The target is a VapC family toxin from Fodinicola, the toxin half of a type II toxin-antitoxin system; the sequence used may be one domain of it.

Target sequence: MIYFDTSAIVRLVIPHDWTRSLRSYLGRLANLRWVTSVIAVVETNRALMREGATERELAIGGRYLAEFRKVGVTDEVVQSAIAIPSRTLKSLDAIHVASALEVGAEVLVTYDKTMIKAARDAGLRTASPGLDESRS

The binder is a 65-residue helical minibinder. Each round applies one or two substitutions to the template, meaning the best design so far, and a variant replaces the template only if it is predicted to bind better. All structures and outcomes described here are computed by a structure prediction model; none has been tested at the bench.

Starting design: SLSEEDKTAMRFNLAMHLRLYGFKDEGDEILELMQNGTEDELEEVVDKYMKLAEENGIEDWKDFQ

Backbone model:
């Protein structure tokens, strides 16, 4: 399973600097199931509205979100999110990392640096296609 | 002229738009061939489904602004 946070989902819906690299990465992993948190439904729609998404782009966002299995914010996920030791990880980002750990995701796809660090420290692999290649 | 990365990204985007707009089996065929097909098999199917997308007004898979 591939877990996406909202920063990754938004990049599929509307073009950004890394959208092409993300699409290419996912094209090579087309056999893996897509997973996110139920909170990503809200976060993605809010983020798209803030970025000035057209009504068509918002509709595409909804269709993309329907492709994902959603992890619920259960008591186990909440307790796991609280236990993450990072002092800089925001609450909803902690729910993403905890949700990815809960489903045993093979990789967390995100562009958020604090989430990348927190996930790796917890033993979770991360991918940020395009961003990883451009760091040199 | 397109890099392999660009070509893969475009094919993925076509496949996803087909899935999202009611041509799920056709999108899935592209995705399957991207994993397990030859380049010749993939190119033939992609060309066929680019025409299908055009015929059905599915054009926004080409949006790179």

In the modelled complex, helix 1 of the binder lies across a target surface rich in arginine. Binder A9 and F12 cover target R20, R23, S24, L26, G27 and W34, while binder M16 and L20 reach W34, Y64 and E67. Around them, binder E5 hydrogen-bonds to target S21, N13 to R23 and Y21 to R56, and salt bridges join binder D6, R19 and D60 to target R20, E67 and R56. Helix 2 adds contacts from binder L31, M34 and Q35 to the target's G27–A30 stretch.

Round 1: L20R

The L20R variant's affinity for the target is estimated to be far lower than that of the template, which stays as it was. Binder L20, on helix 1, rests on target R63, Y64 and E67, and its backbone hydrogen-bonds to R63. The model cannot place R20 with confidence. A likely reason is charge: the new arginine arrives beside target R63, where a greasy side chain had been.

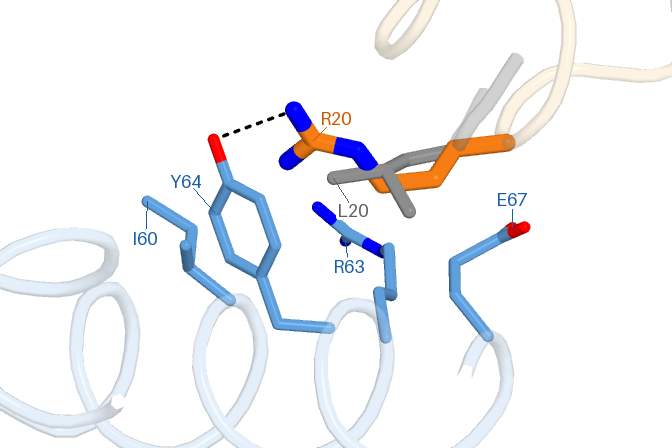
Close-up of L20R, with the old side chain gray, the new one orange and target residues I60, R63, Y64 and E67 blue. Each close-up shows one of several predicted models, with close polar atoms joined by dashes; the text counts only contacts that most of the models share.

Round 2: E5F and T8G

The E5F and T8G changes, made together, are predicted to hurt binding badly, and neither is kept. In the template, binder E5 hydrogen-bonds to target S21 and T8 sits against S24, both from helix 1. Neither new residue settles into a reliable position. F5 cannot replace the acid's polar contact, and G8 has no side chain to offer, but the pair does not show which loss matters more.

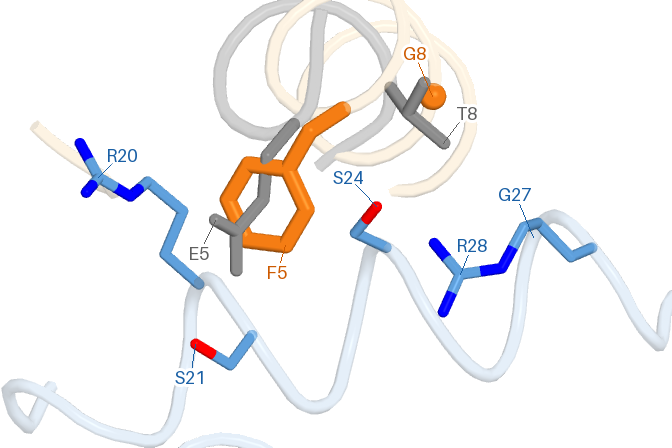
E5F and T8G beside target residues R20, S21, S24, G27 and R28.

Round 3: E5R and N13W

E5R with N13W: a worse binder, by prediction, so the template is retained. Binder E5 contacts target S21, and N13, further along helix 1, both touches and hydrogen-bonds to R23. The replacements have no dependable placement. R5 puts positive charge near an arginine-rich surface, and W13 is much bulkier than asparagine; either could contribute.

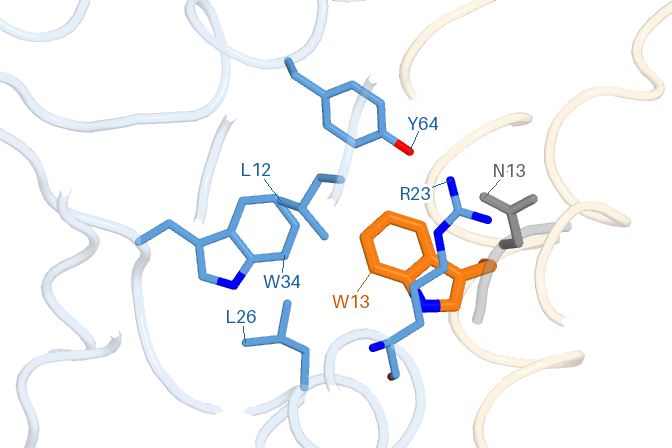
N13W beside target residues L12, R23, L26, W34 and Y64.

Round 4: M16Q

Here M16Q is predicted to lower binding, and M16 remains in the template. Binder M16 lies in the middle of the helix 1 interface, against target W34, Y64 and E67. Q16 keeps only the W34 contact. The polar glutamine is probably a poorer partner than methionine for the aromatic surface here.

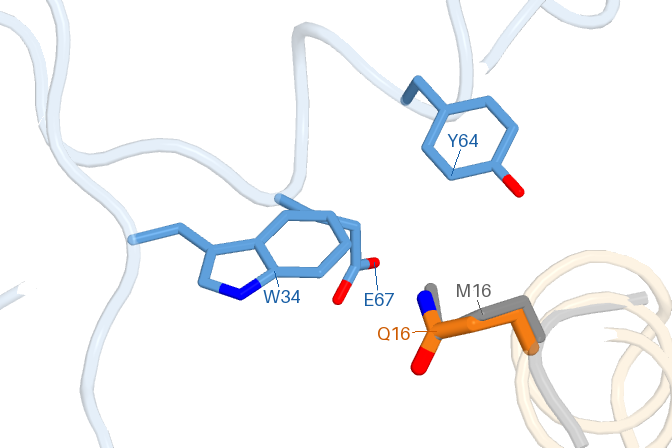
M16Q beside target residues W34, Y64 and E67.

Round 5: A9E and H17R

Predicted binding with A9E and H17R worsens by a large margin, and both are dropped. Binder A9 is a small residue held closely against target R20, R23 and S24; H17, also on helix 1, has no lasting contact with the target. The model is unsure of both new side chains. Glutamate might be expected to suit two arginines, so its size may be the problem at position 9, though H17R could also contribute.

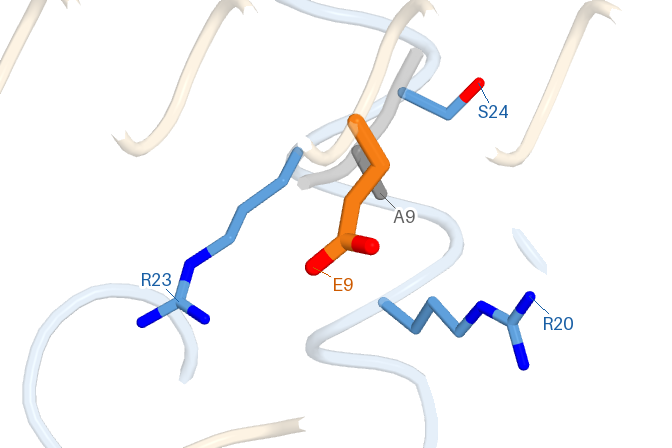
A9E beside target residues R20, R23 and S24.

Round 6: F12Y and L31F

The variant with F12Y and L31F is predicted to lose much of its affinity for the target, and the template is unchanged. Binder F12 fills the space between target R23, L26, G27 and W34, while L31 on helix 2 touches A30. Neither replacement is confidently positioned. Tyrosine would bring a hydroxyl into a largely nonpolar contact, and phenylalanine is bulkier than leucine, but the two effects cannot be separated.

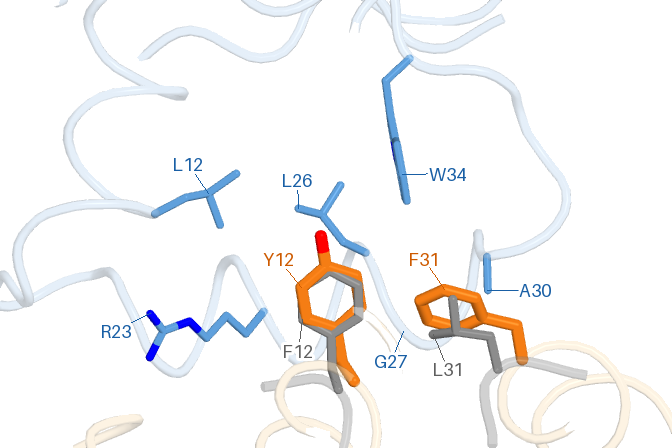
F12Y and L31F beside target residues L12, R23, L26, G27, A30 and W34.

Round 7: M16W and Q35W

The M16W and Q35W variant's affinity is estimated to be lower than that of the template, which carries on. Binder M16 covers target W34, Y64 and E67. On helix 2, the Q35 side chain hydrogen-bonds to the backbone of target R28 and touches A30. Both tryptophans are left without a trustworthy pose. Their bulk is a plausible cause, and W35 also lacks glutamine's amide.

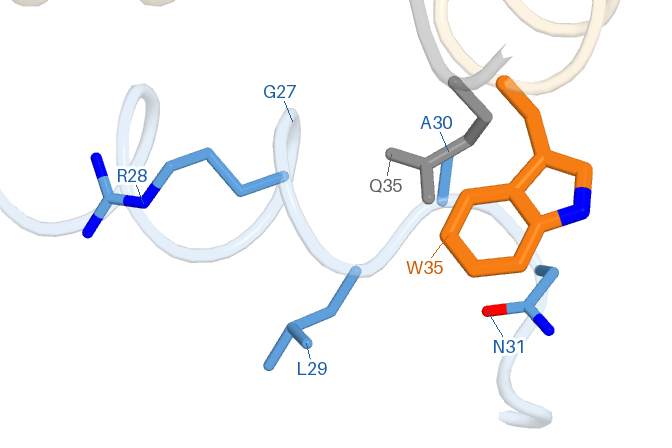
Q35W beside target residues G27, R28, L29, A30 and N31.

Round 8: A9M

The A9M change is predicted to hurt binding severely, so alanine stays. This substitution stands alone at binder position 9, where the small side chain meets target R20, R23 and S24. M9 has no clear placement. Since methionine is uncharged, the result suggests that size by itself is a difficulty at this position.

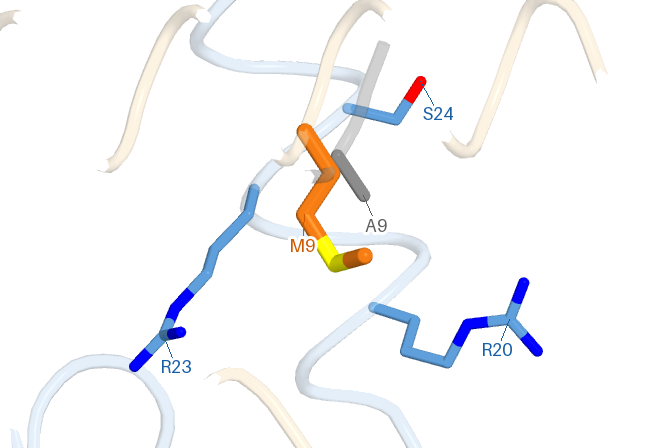
A9M beside target residues R20, R23 and S24.

Round 9: M16V

M16V: no real change in predicted binding, and the template keeps its methionine. V16 still meets target W34 and Y64 but no longer reaches E67. A shorter nonpolar side chain seems adequate here, which suggests that the contact with E67 adds little.

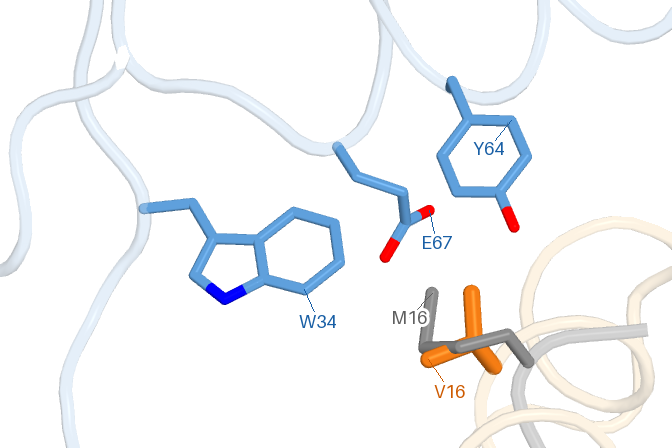
M16V beside target residues W34, Y64 and E67.

Round 10: F64W

Here F64W is predicted to raise binding, and W64 enters the template. Binder F64, in the loop after the last helix, makes only marginal contact with target R20 and R23. With W64 in place, the residue's backbone hydrogen-bonds to R23. The larger aromatic ring may help to settle the chain end against the target, although the new bond does not come from the ring itself.

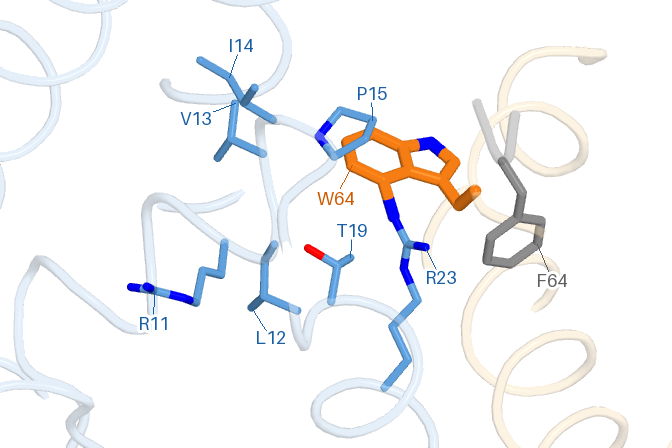
F64W, with the old binder laid onto the new pose, beside target residues R11, L12, V13, I14, P15, T19 and R23.

Round 11: N13D and L31M

Predicted binding with N13D and L31M worsens sharply, and neither is carried forward. D13 exchanges asparagine's hydrogen bond to target R23 for a salt bridge with the same residue, and M31 still touches A30. Elsewhere, binder M16 loses E67, and W64 gives up its backbone bond to R23 while gaining contact with R20. These shifts hardly account for so large a drop.

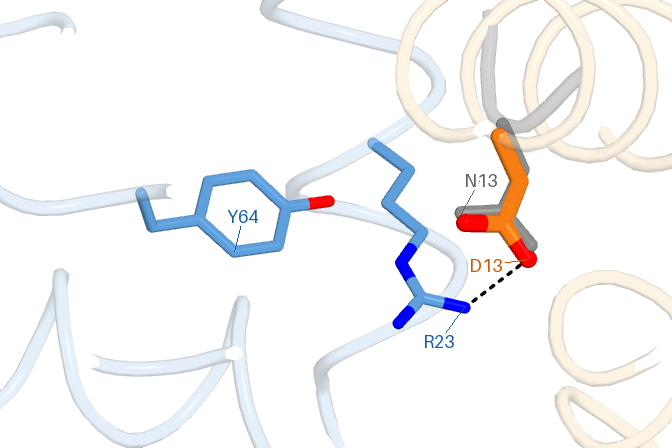
N13D beside target residues R23 and Y64.

Round 12: W64Y

The W64Y variant is predicted to lose affinity for the target, so W64 stays. Y64 has no lasting contact, and the backbone hydrogen bond to target R23 disappears. Binder Y21 gains a hydrogen bond to R56 but leaves R63, and binder E5 comes near target E133, which has the same charge. Tyrosine is aromatic too, but smaller, and apparently does not hold this loop as tryptophan does.

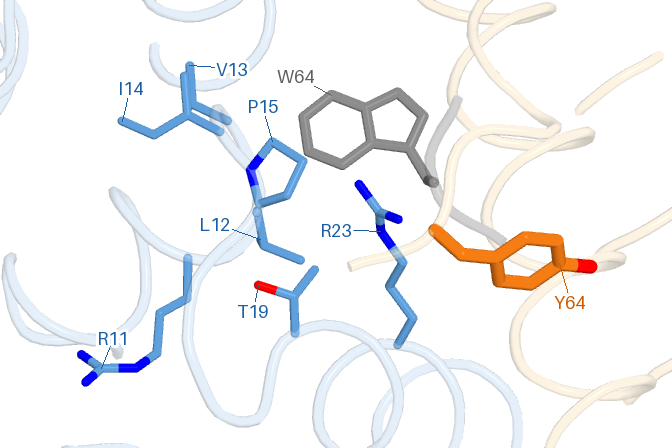
W64Y beside target residues R11, L12, V13, I14, P15, T19 and R23.

Round 13: Q65N

The Q65N variant's affinity is estimated to be close to that of the template, which keeps Q65. At the binder's last residue, a backbone hydrogen bond to target R20 gives way to one from the asparagine side chain. Binder D63 also touches P15, and W64 touches R20. One polar contact with R20 appears to stand in for the other.

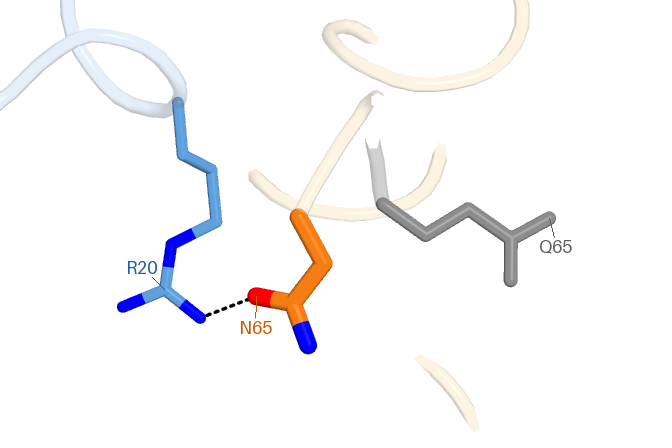
Q65N beside target residue R20.

Round 14: T8I

The T8I change is predicted to help binding, and I8 joins W64 in the template. Binder T8 lies against target S24 and G27; I8 keeps both and extends to R28. The larger, nonpolar side chain probably covers more of the target's surface at this point on helix 1.

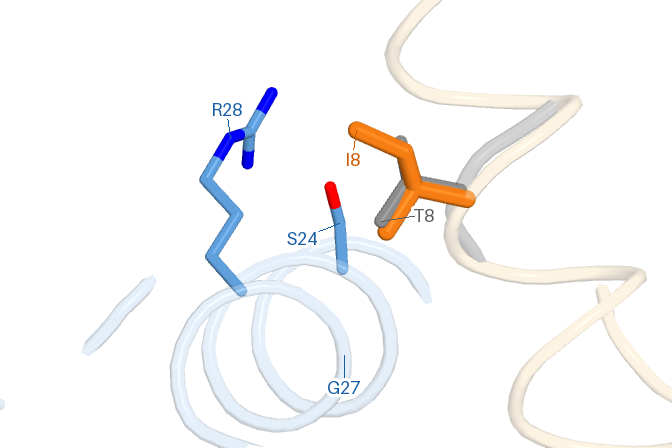
T8I beside target residues S24, G27 and R28.

Round 15: N13Y

N13Y: a far worse binder, by prediction, and N13 is retained. Y13 still touches and hydrogen-bonds to target R23. The losses lie elsewhere: binder D63 no longer makes its backbone hydrogen bond or its salt bridge to R23, and M16 loses E67. The bulk of tyrosine may disturb these neighbors.

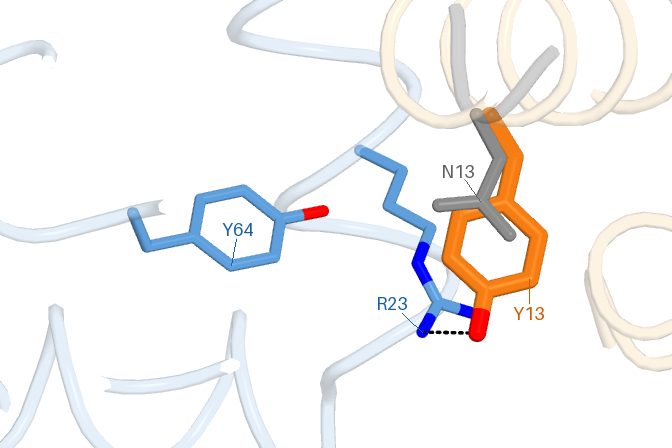
N13Y beside target residues R23 and Y64.

Round 16: Y21F and D63N

Here Y21F and D63N together are predicted to raise binding, and both enter the template. F21, on helix 1, keeps target R63 and adds I60, a nonpolar neighbor that suits a ring without a hydroxyl. N63, on helix 4, keeps P15 and the backbone hydrogen bond to R23 but gives up the salt bridge. The contacts point toward F21 as the source of the gain, but the two were not tested apart.

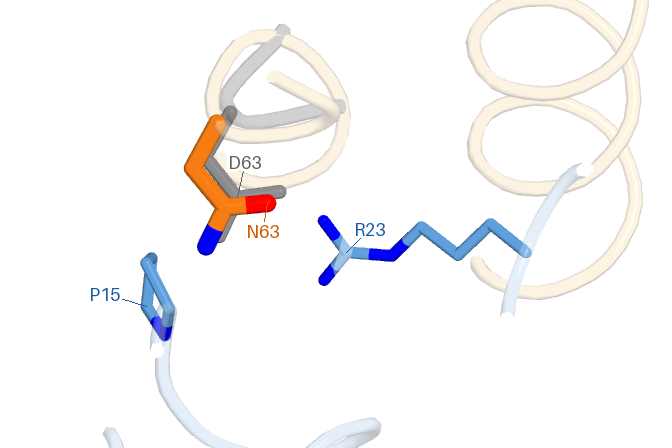
D63N beside target residues P15 and R23.

Round 17: D40E

Predicted binding with D40E holds level, and the template is not altered. Residue 40, on helix 3, has no lasting contact with the target before or after, and the charge is the same. Binder Q35 regains its hydrogen bond to the backbone of target R28, with no visible benefit.

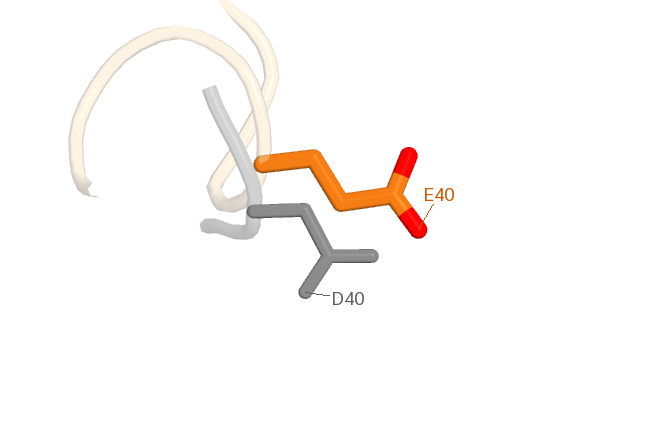
D40E, with no target residue close enough to be drawn.

Round 18: M16Y and L31M

The variant with M16Y and L31M is predicted to lose a great deal of affinity, and the template stands. Y16 keeps target W34 but loses Y64, while M31 still touches A30. Tyrosine's bulk or its hydroxyl may fit poorly at position 16, though L31M may share the blame.

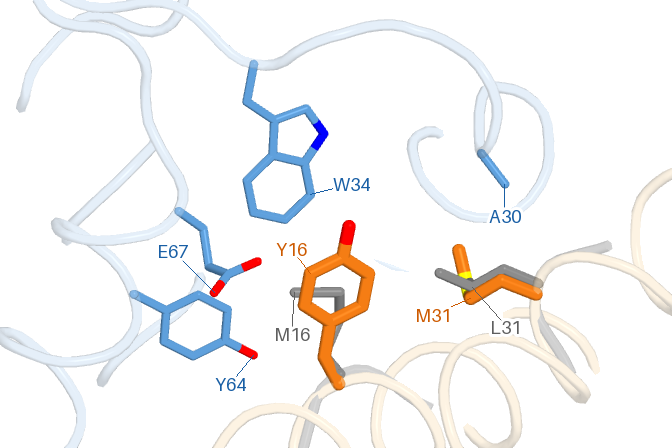
M16Y and L31M beside target residues A30, W34, Y64 and E67.

Round 19: I8V

The I8V variant's affinity is estimated to be close to that of the template, which keeps I8. V8 touches the same target residues, S24, G27 and R28. Both side chains are branched and nonpolar, which probably explains why they are interchangeable here.

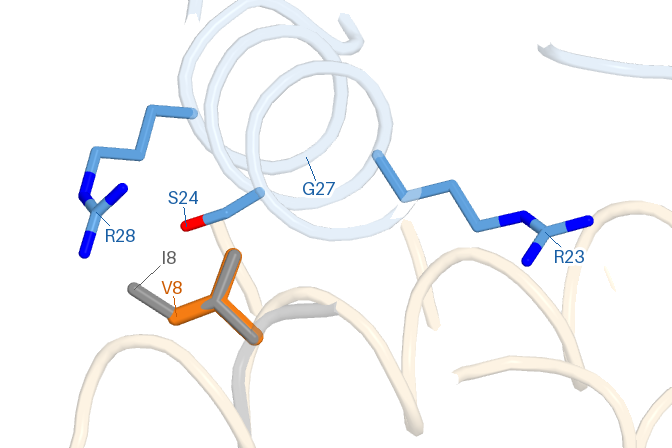
I8V beside target residues R23, S24, G27 and R28.

The best design overall is therefore the template from round 16, carrying T8I, Y21F, D63N and F64W. It is predicted to bind far better than the starting design, with a confidently modelled interface.

Final design: SLSEEDKIAMRFNLAMHLRLFGFKDEGDEILELMQNGTEDELEEVVDKYMKLAEENGIEDWKNWQ

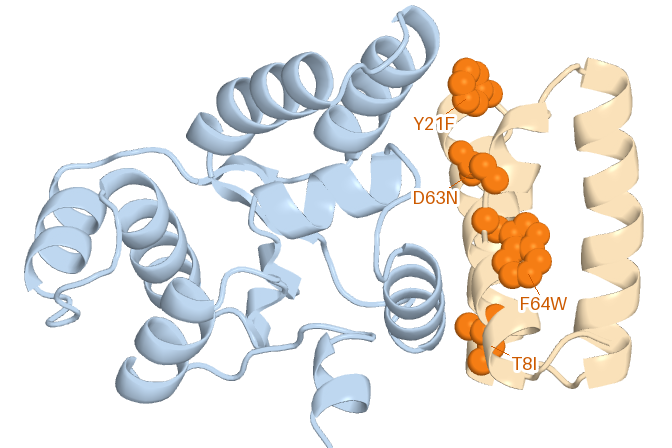
The whole final complex, with the target pale blue, the binder pale orange and the side chains that differ from the start shown as orange spheres.

What this target wants from a binder

The predictions favor a helix that lays a nonpolar stripe across the target, edged with charges that answer its own. Position 9 needs to stay small: methionine alone is costly, and glutamate fares badly in a pair. Position 8 favors a branched nonpolar side chain, isoleucine or valine, against S24, G27 and R28. Position 16 accepts methionine or valine beside W34 and Y64; glutamine is worse, and tryptophan and tyrosine also fail, though only in pairs. Position 20 favors leucine, and arginine beside R63 is best avoided.

Asparagine is the best choice seen at position 13. Tyrosine is much worse even with the contacts to R23 intact, while aspartate and tryptophan lose in combination with other changes. Phenylalanine at position 12 is worth keeping, although its tyrosine variant was tried only alongside L31F.

At the chain end, tryptophan at position 64 is favored over both phenylalanine and tyrosine. Phenylalanine at 21 and asparagine at 63 are favored as a pair, with their separate shares unknown. Around the edge, the final model pairs binder E5, D6 and D60 with target R28, R20 and R56, and binder R19 with E67. Acidic residues therefore look suitable near the arginines, but N13D and A9E caution that a matching charge does not guarantee a gain where the fit is close.